Editing a minibinder against a bacterial histidine kinase

The target was a histidine kinase from Alphaproteobacteria, possibly just one domain of it: MAQILKPDDLKKISEDAIMEQLKEDLAKKRQSDQANEDMKKAFQSRDVAPQAAERINAAVRAAASRGVREVLVLRFPASFTNDGGRSINNAEPDWPNSLEGFGKRAFQYFEKELRPLGFKVRAEIVSFPDGVPGDVGMYLAW

The starting design was a helical minibinder of 73 residues: GAGQEFNRRHREFQAAFLEFQVRRDRETAERFLRIAREFERFLEENAGRLDPLGVEIVTFQIRRYSREVRAFL

Here is the predicted structure of the unmutated complex.
Amino acid sequence: MAQILKPDDLKKISEDAIMEQLKEDLAKKRQSDQANEDMKKAFQSRDVAPQAAERINAAVRAAASRGVREVLVLRFPASFTNDGGRSINNAEPDWPNSLEGFGKRAFQYFEKELRPLGFKVRAEIVSFPDGVPGDVGMYLAW
Amino acid sequence: GAGQEFNRRHREFQAAFLEFQVRRDRETAERFLRIAREFERFLEENAGRLDPLGVEIVTFQIRRYSREVRAFL
């Protein structure tokens, strides 16, 4: 004859289920945190490629052939800046000081190689997942 | 939700501006300005249900881009 579960047995069943869900949630968070950390490390260590001039020329030519006067050249999470994208959003004159990692190196390449040729660079927030600011886009304009 | 609608309207806003940049004519300019006004109205009506920073950022974008398009006209 099967015994009816006691209230203490039911309490333990509930506690085990809650613990298992918590373990799953922690594992998902750990995986997401690791992926974000890896992307940020790669962004911090990435250098401007030797072929940057060829890639810029191709992008500018393609945009010009469509009749536009600017082209997106770099996109990255606003969280990769030191101010979460605030100075970029507000178009503050010192917004380049918020750049870190590859964003900073890309801007330094612009200052050295592209600005003397007459190009301009601007940045803005270009995505709003669920209404929340997402990525910075850096544009080369002429 | 209001956040999803915000994102949809922002994509529409960006696409309309790109079409204006390519064609640079009255039709695309007026279409952009209509979309921008509707987005601004949406922001005003839904500000309490939206992320305040997102509203601030896009309000600035709407004003800046609309100024450029109106200068074309």
């Amino acid at each position: 004859m099967a015994q009816i579960l006691k209230p203490d047995d039911l309490k333990k069943i509930s506690e085990d289920a809650i613990m298992e869900q918590l373990k799953e949630d922690l594992a998902k968070k750990r995986q997401s945190d690791q992926a974000n950390e890896d992307m940020k490390k790669a962004f911090q260590s990435r250098d401007v490629a030797p072929q940057a001039a060829e890639r810029i020329n191709a992008a500018v030519r393609a945009a010009a052939s469509r009749g536009v006067r600017e082209v997106l050249v770099l996109r990255f999470p606003a969280s990769f800046t030191n101010d979460g994208g605030r100075s970029i959003n507000n178009a503050e004159p010192d917004w380049p000081n918020s750049l870190e990692g590859f964003g900073k190196r890309a801007f330094q390449y612009f200052e050295k190689e592209l600005r003397p040729l007459g190009f301009k660079v601007r940045a803005e927030i270009v995505s709003f997942p669920d209404g929340v600011p997402g990525d910075v886009g850096m544009y080369l304009a002429w | 939700g209001a956040g999803q609608e915000f994102n949809r309207r922002h994509r529409e806003f960006q696409a309309a501006f790109l079409e204006f940049q390519v064609r640079r004519d009255r039709e695309t300019a007026e279409r952009f300005l209509r979309i921008a006004r509707e987005f601004e109205r949406f922001l005003e009506e839904n500000a309490g249900r939206l992320d305040p920073l997102g509203v601030e950022i896009v309000t600035f974008q709407i004003r800046r881009y609309s100024r450029e398009v109106r200068a074309f006209l």

The site centred on a target strand carrying Arg122, Glu124 and Ile125, and the loop that follows it from Val126 to Pro133. The binder's first and third helices both met the target's Phe128 in this loop, and the third also reached a neighbouring patch at target Asn89 to Ala91.

All structures and outcomes here were computed from models of the interface, not measured. Each variant was built on the best design so far, called the template, and compared with it. Edited residues always belong to the binder.

The first variant combined Leu53→Phe and Glu56→Lys in the third helix. Leu53 had rested on target Pro133, while Glu56 only grazed target Asn90. Versus the template, the pair was predicted to bind far worse and was dropped. No reliable binding arrangement emerged, so neither the larger side chain nor the reversed charge could be singled out.

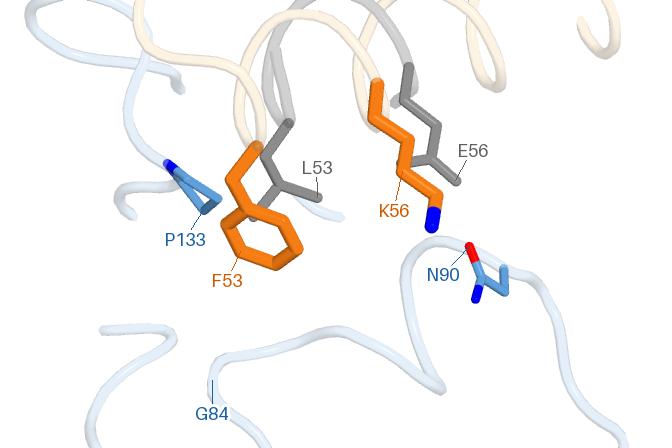
Leu53→Phe and Glu56→Lys near target Gly84, Asn90 and Pro133, with old side chains gray, new ones orange and target residues blue. Only one of the repeated predictions is pictured each time, with dashes for its possible hydrogen bonds; the discussion ignores those that don't recur across predictions.

Phe60→Ile and Tyr65→Glu changed a ring that lay against target Ala91 and another that hydrogen-bonded to target Glu124. The modelled interface was much less stable, and the template stayed. The binder could not be placed with confidence. A glutamate facing Glu124 might be repelled, although the edit at 60 could also have contributed.

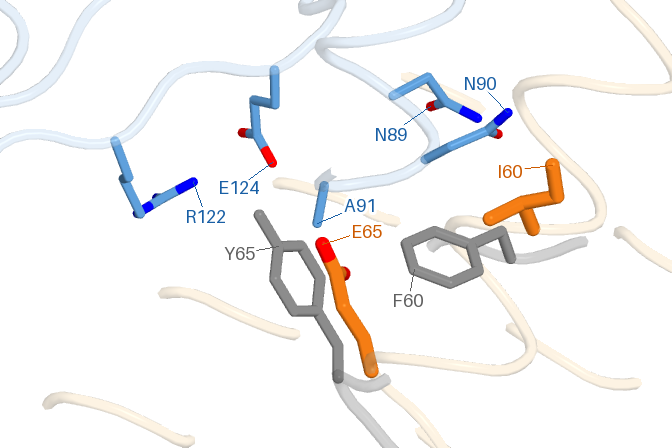
Tyr65→Glu and Phe60→Ile near target Asn89, Ala91, Arg122 and Glu124.

Asp51→Glu, Glu56→Lys and Phe60→Tyr came next. Asp51, in a binder loop, had touched target Val132, while the other two bordered target Asn90 and Ala91. The predicted hold on the target loosened sharply, and the edits were discarded. There was no dependable model to inspect, but Lys56 had now appeared in two such variants, which made it a suspect.

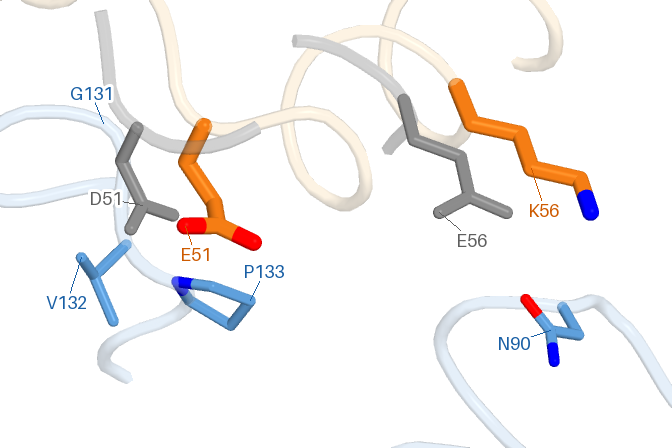
Asp51→Glu and Glu56→Lys near target Asn90, Val132 and Pro133.

Gln4→Phe and Glu56→Leu put hydrophobic side chains at two marginal positions, which had brushed target Asp130 and Asn90 respectively. This variant was predicted to bind much more weakly than the template and was set aside. Its placement was uncertain. Greasy groups may be poor partners for these polar neighbours, or Glu56 may have mattered in a way its slight contact did not reveal.

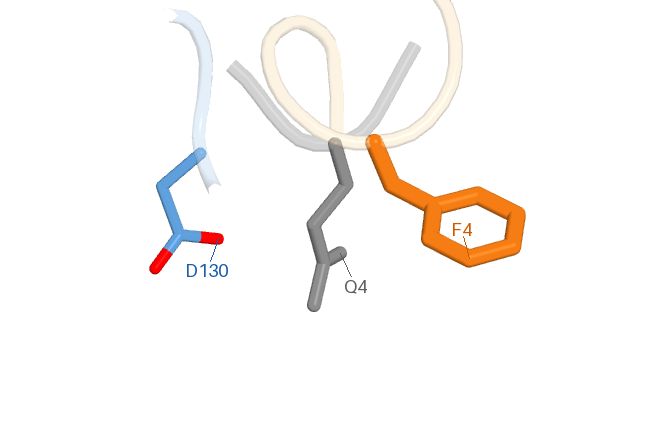
Gln4→Phe beside target Asp130.

Gln4→Lys and Asn7→Gln both lay in the first helix, where Gln4 skimmed target Asp130 and Asn7 leaned on target Phe128. The interface was computed to be more stable, and this variant became the template. Lys4 formed a hydrogen bond with Asp130 involving the backbone. Gln7 kept the Phe128 contact, added target Pro129 and hydrogen-bonded to the Asp130 backbone. Its extra methylene probably helped the amide reach the loop, though the two edits shared the credit.

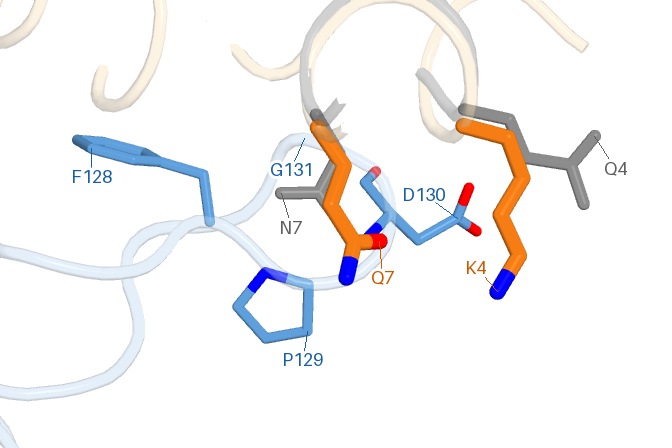
Asn7→Gln and Gln4→Lys along target Phe128, Pro129, Asp130 and Gly131.

Ile57→His, Phe60→Glu and Arg64→His altered one face of the third helix. Ile57 had nestled among target Asn89, Ile125, Phe128 and Pro133, Phe60 covered target Ala91, and Arg64 sat near the like-charged target Arg122. The modelled grip became far looser, and none of the edits was kept. No convincing complex was obtained. A polar ring may have fitted badly in the mostly nonpolar space around 57, but it was only one of three changes.

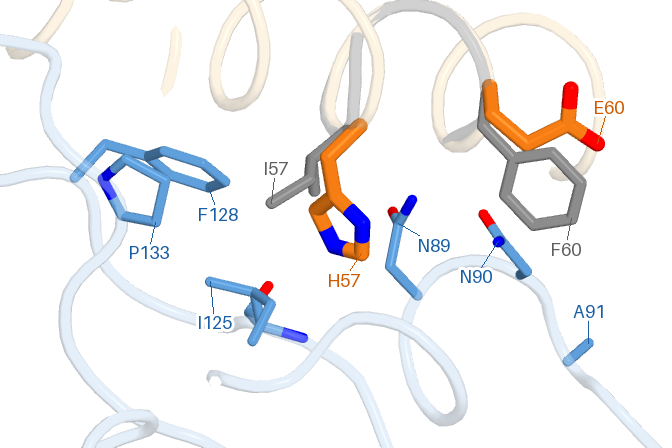
Ile57→His and Phe60→Glu, laid onto the template's pose, near target Asn89, Ala91, Ile125 and Phe128.

Gly54→Ala and Ile57→Glu affected the same area, where Gly54 lightly touched target Phe128, Gly131 and Pro133 beside the Ile57 contacts. Predicted binding fell far below the template's, so the pair was rejected. Again the binder found no clear position. Burying a carboxylate among nonpolar groups is usually costly, and the added methyl at 54 may have crowded the loop.

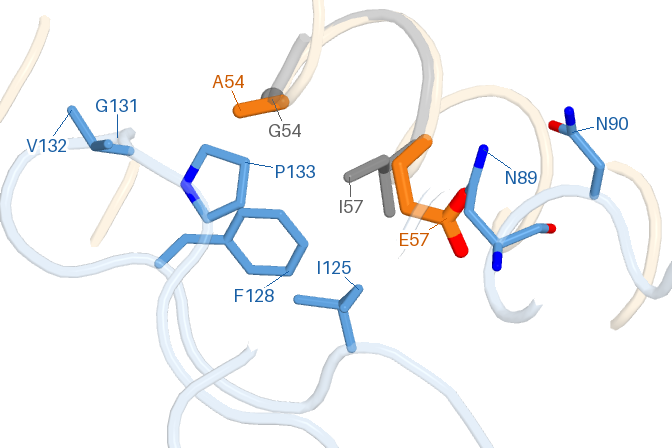
Ile57→Glu and Gly54→Ala, laid onto the template's pose, near target Ile125, Phe128, Gly131 and Pro133.

Gln61→Arg was a single edit to a residue that hydrogen-bonded to the backbone of target Ile125. The computed interface was much less stable, and Gln61 remained. Although no trustworthy structure resulted, the loss belonged to this edit alone. A glutamine amide can both donate and accept hydrogen bonds along a strand edge, and the longer, charged arginine probably could not take its place.

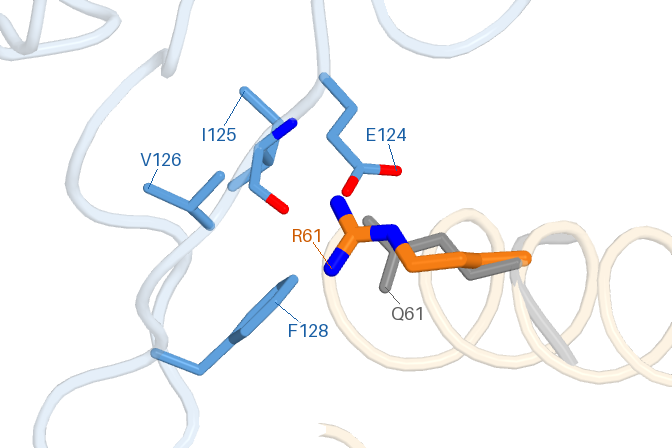
Gln61→Arg, laid onto the template's pose, beside target Glu124, Ile125, Val126 and Phe128.

Leu18→Phe and Tyr65→Phe replaced a leucine that just reached target Val68 and a tyrosine that, in this template, hydrogen-bonded to target Arg122 and Glu124. The hold was predicted to slacken greatly, and the template was retained. The model gave no firm placement. Phenylalanine lacks the hydroxyl for those bonds, a likely cost, though added bulk at 18 could not be excluded.

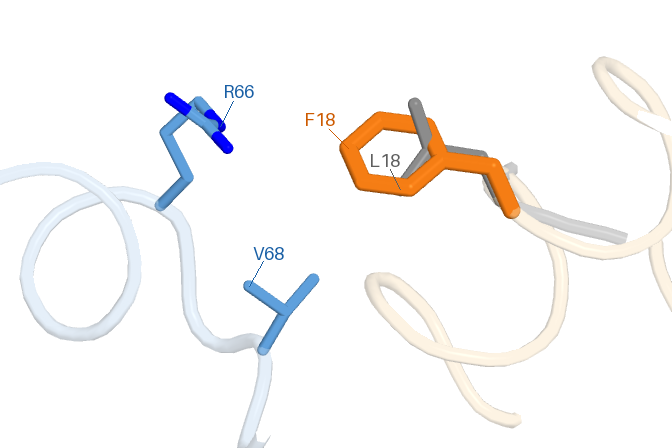
Leu18→Phe, laid onto the template's pose, near target Arg66 and Val68.

Phe6→Val and Gln7→Asn shortened two first-helix residues. Phe6 had lain against target Phe128 and Gly131, and Gln7 against target Phe128 to Asp130. The variant was predicted to bind about as well as the template and did not replace it. Val6 kept both contacts, suggesting that a ring was dispensable there. Asn7 still touched Phe128 and Pro129 but bonded to the backbone of Phe128 instead of Asp130. Elsewhere, the binder's Gln14 and Gln21 lost hydrogen bonds to target Val126 and Glu70, with little net effect.

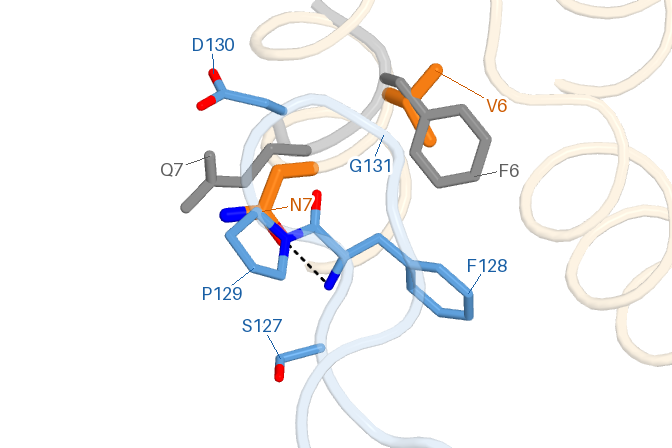
Gln7→Asn and Phe6→Val along target Ser127 to Gly131.

Phe17→Arg changed a first-helix residue that had no consistent contact with the target. The modelled interface gained stability, and the edit was carried forward. Arg17 formed a salt bridge with target Glu70. It also came near the positive target Arg122, but the new ion pair apparently outweighed that repulsion.

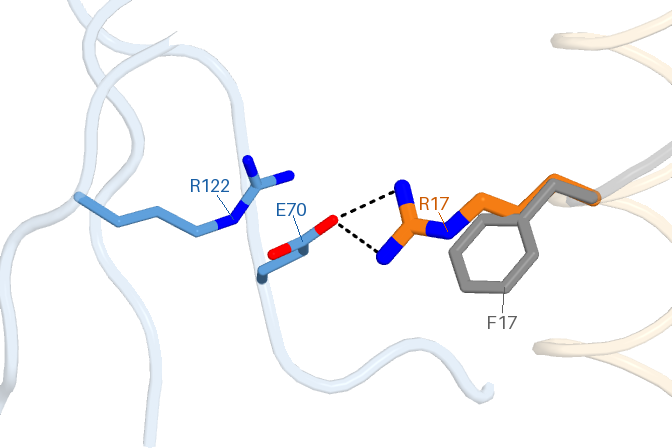
Phe17→Arg near target Glu70 and Arg122.

Phe6→Thr and Gln61→Ile altered the contact with target Phe128 and Gly131 and the hydrogen bond to target Ile125. The computed hold loosened greatly, and both edits were dropped. The binder settled in a different position, with Ile61 against target Asp38 and Ala42 and Thr6 making no lasting contact. Isoleucine has no side-chain group to bond with the strand, and threonine is more polar than phenylalanine, so either could have released the original arrangement.

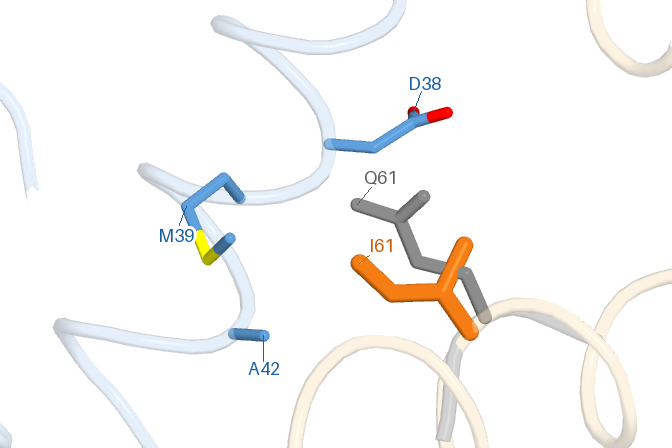
Gln61→Ile near target Asp38, Met39 and Ala42, with the template laid onto the variant's pose.

Phe6→Leu, Ile57→Ala and Tyr65→His reduced three side chains. The first two had flanked target Phe128, with Ile57 also touching target Asn89, Ile125 and Pro133, while Tyr65 bonded to target Arg122 and Glu124. The trio was predicted to bind better and became the template. Leu6 preserved its predecessor's contacts, Ala57 touched only Phe128, and His65 kept the bond to Glu124. The contacts did not explain the gain. They did suggest that 57 could be small and nonpolar, and that histidine could supply the hydrogen-bond donor that glutamate and phenylalanine lacked at 65.

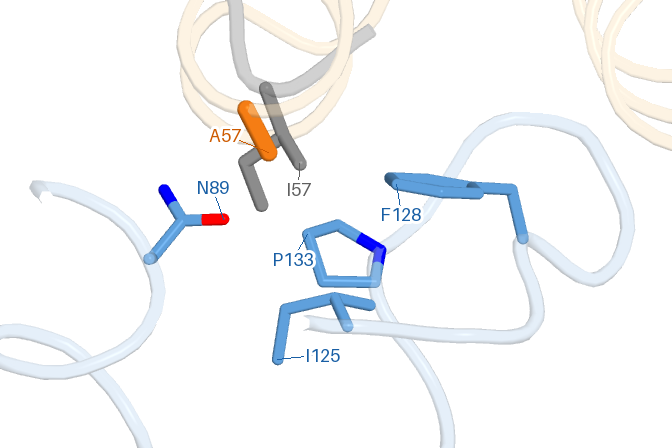
Ile57→Ala near target Asn89, Ile125, Phe128 and Pro133.

Arg24→Glu and Gln61→Phe followed. Arg24, in a binder loop, had pressed against the like-charged target Arg69, while Gln61 touched target Glu124 and bonded to the Ile125 backbone. The predicted interface was far less stable, and the template stood. No credible complex formed. Reversing the charge at 24 should have eased a repulsion, so losing the Gln61 amide was the likelier cause, in line with the earlier edits there.

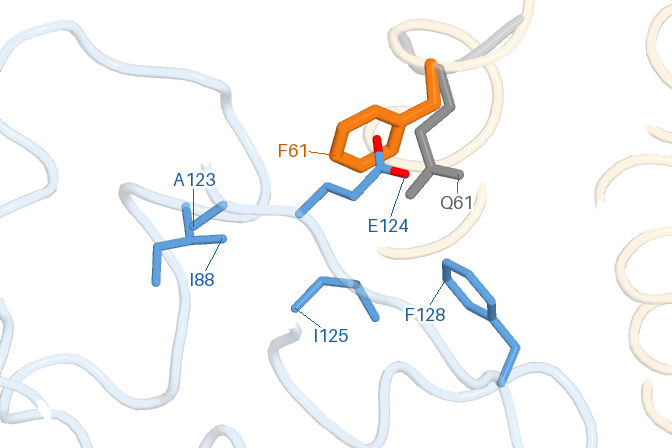
Gln61→Phe, laid onto the template's pose, near target Ile88, Glu124, Ile125 and Phe128.

Leu6→Ile, Gln14→Ile and Arg64→Tyr replaced a contact with target Phe128 and Gly131, a hydrogen bond to the target Val126 backbone, and a charge near target Arg122. The modelled hold weakened markedly, and the variant was discarded. Ile6 kept its contacts, Ile14 merely brushed target Glu124, and Tyr64 lay on target Ala91. The binder's Leu18 gained contact with target Val68, while its Lys4 came away from target Asp130. Trading polar groups for packing may have been the cost, though the Gln14 bond had once been lost with little effect.

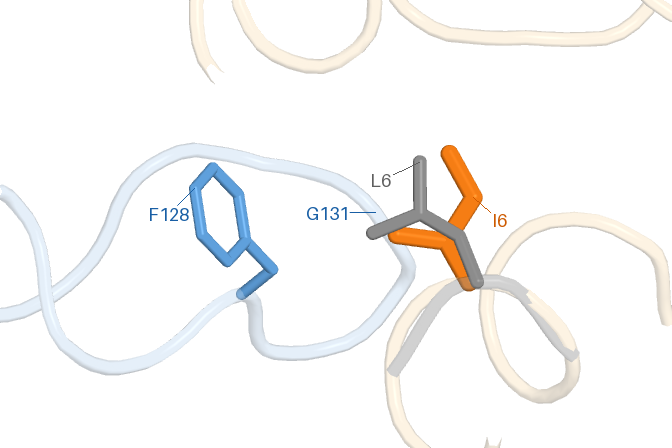
Leu6→Ile beside target Phe128 and Gly131.

Leu53→Phe was paired with Phe60→Asn. In this template Leu53 touched target Pro133 and made a backbone hydrogen bond with target Asn89, while Phe60 rested on target Ala91. Versus the template, predicted binding improved, and both edits were kept. Phe53 spread across target Arg86, Asn89 and Pro133, and Asn60 hydrogen-bonded to the Asn89 backbone. Broader packing and the new bond may both have helped. Phe53 had fared badly alongside Lys56 on the starting design, so its effect seemed to depend on the accompanying residues.

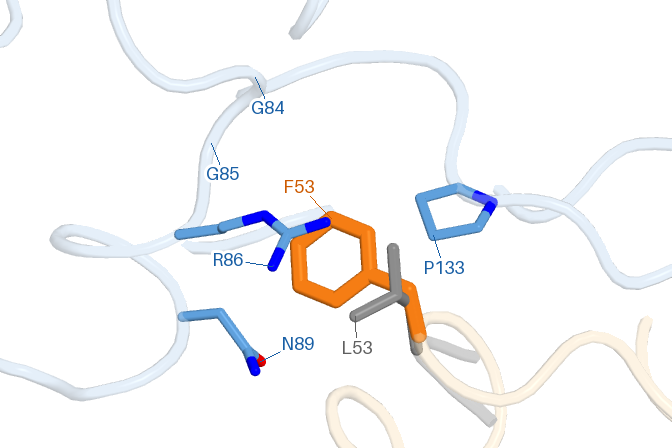
Leu53→Phe near target Gly84, Gly85, Arg86, Asn89 and Pro133.

That variant was the best overall, with a confidently modelled interface and far better predicted binding than the start. It carried Gln4→Lys, Phe6→Leu, Asn7→Gln, Phe17→Arg, Leu53→Phe, Ile57→Ala, Phe60→Asn and Tyr65→His.

Its sequence was: GAGKELQRRHREFQAARLEFQVRRDRETAERFLRIAREFERFLEENAGRLDPFGVEAVTNQIRRHSREVRAFL

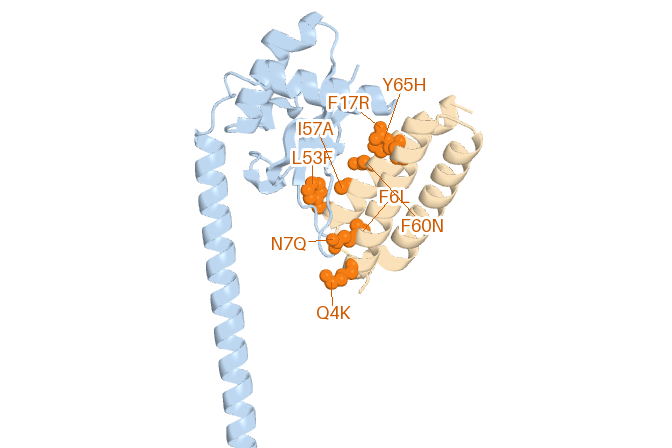
The final complex, with the target pale blue, the binder pale orange and side chains that differ from the start as orange spheres.

Against this target, the predictions favored surrounding its Phe128 with modest nonpolar side chains, Leu6, Ala57 and Val58, supported by His10, and covering its Pro133 with Phe53. They favored amides that bond to exposed target backbone: Gln7 to Asp130, Gln14 to Val126, Asn60 to Asn89 and, most clearly, Gln61 to Ile125. The target's acidic residues suited positive or hydrogen-donating partners, with Arg17 and Gln21 at Glu70, and Arg64 and His65 at Glu124.

The predictions disfavored every variant that replaced Gln61 or Glu56, put histidine or glutamate at 57, or removed the hydrogen-bond donor at 65. Most of those edits came in combinations, so they remained cautions. Only the benefit of Arg17 and the cost of Arg61 were seen in isolation.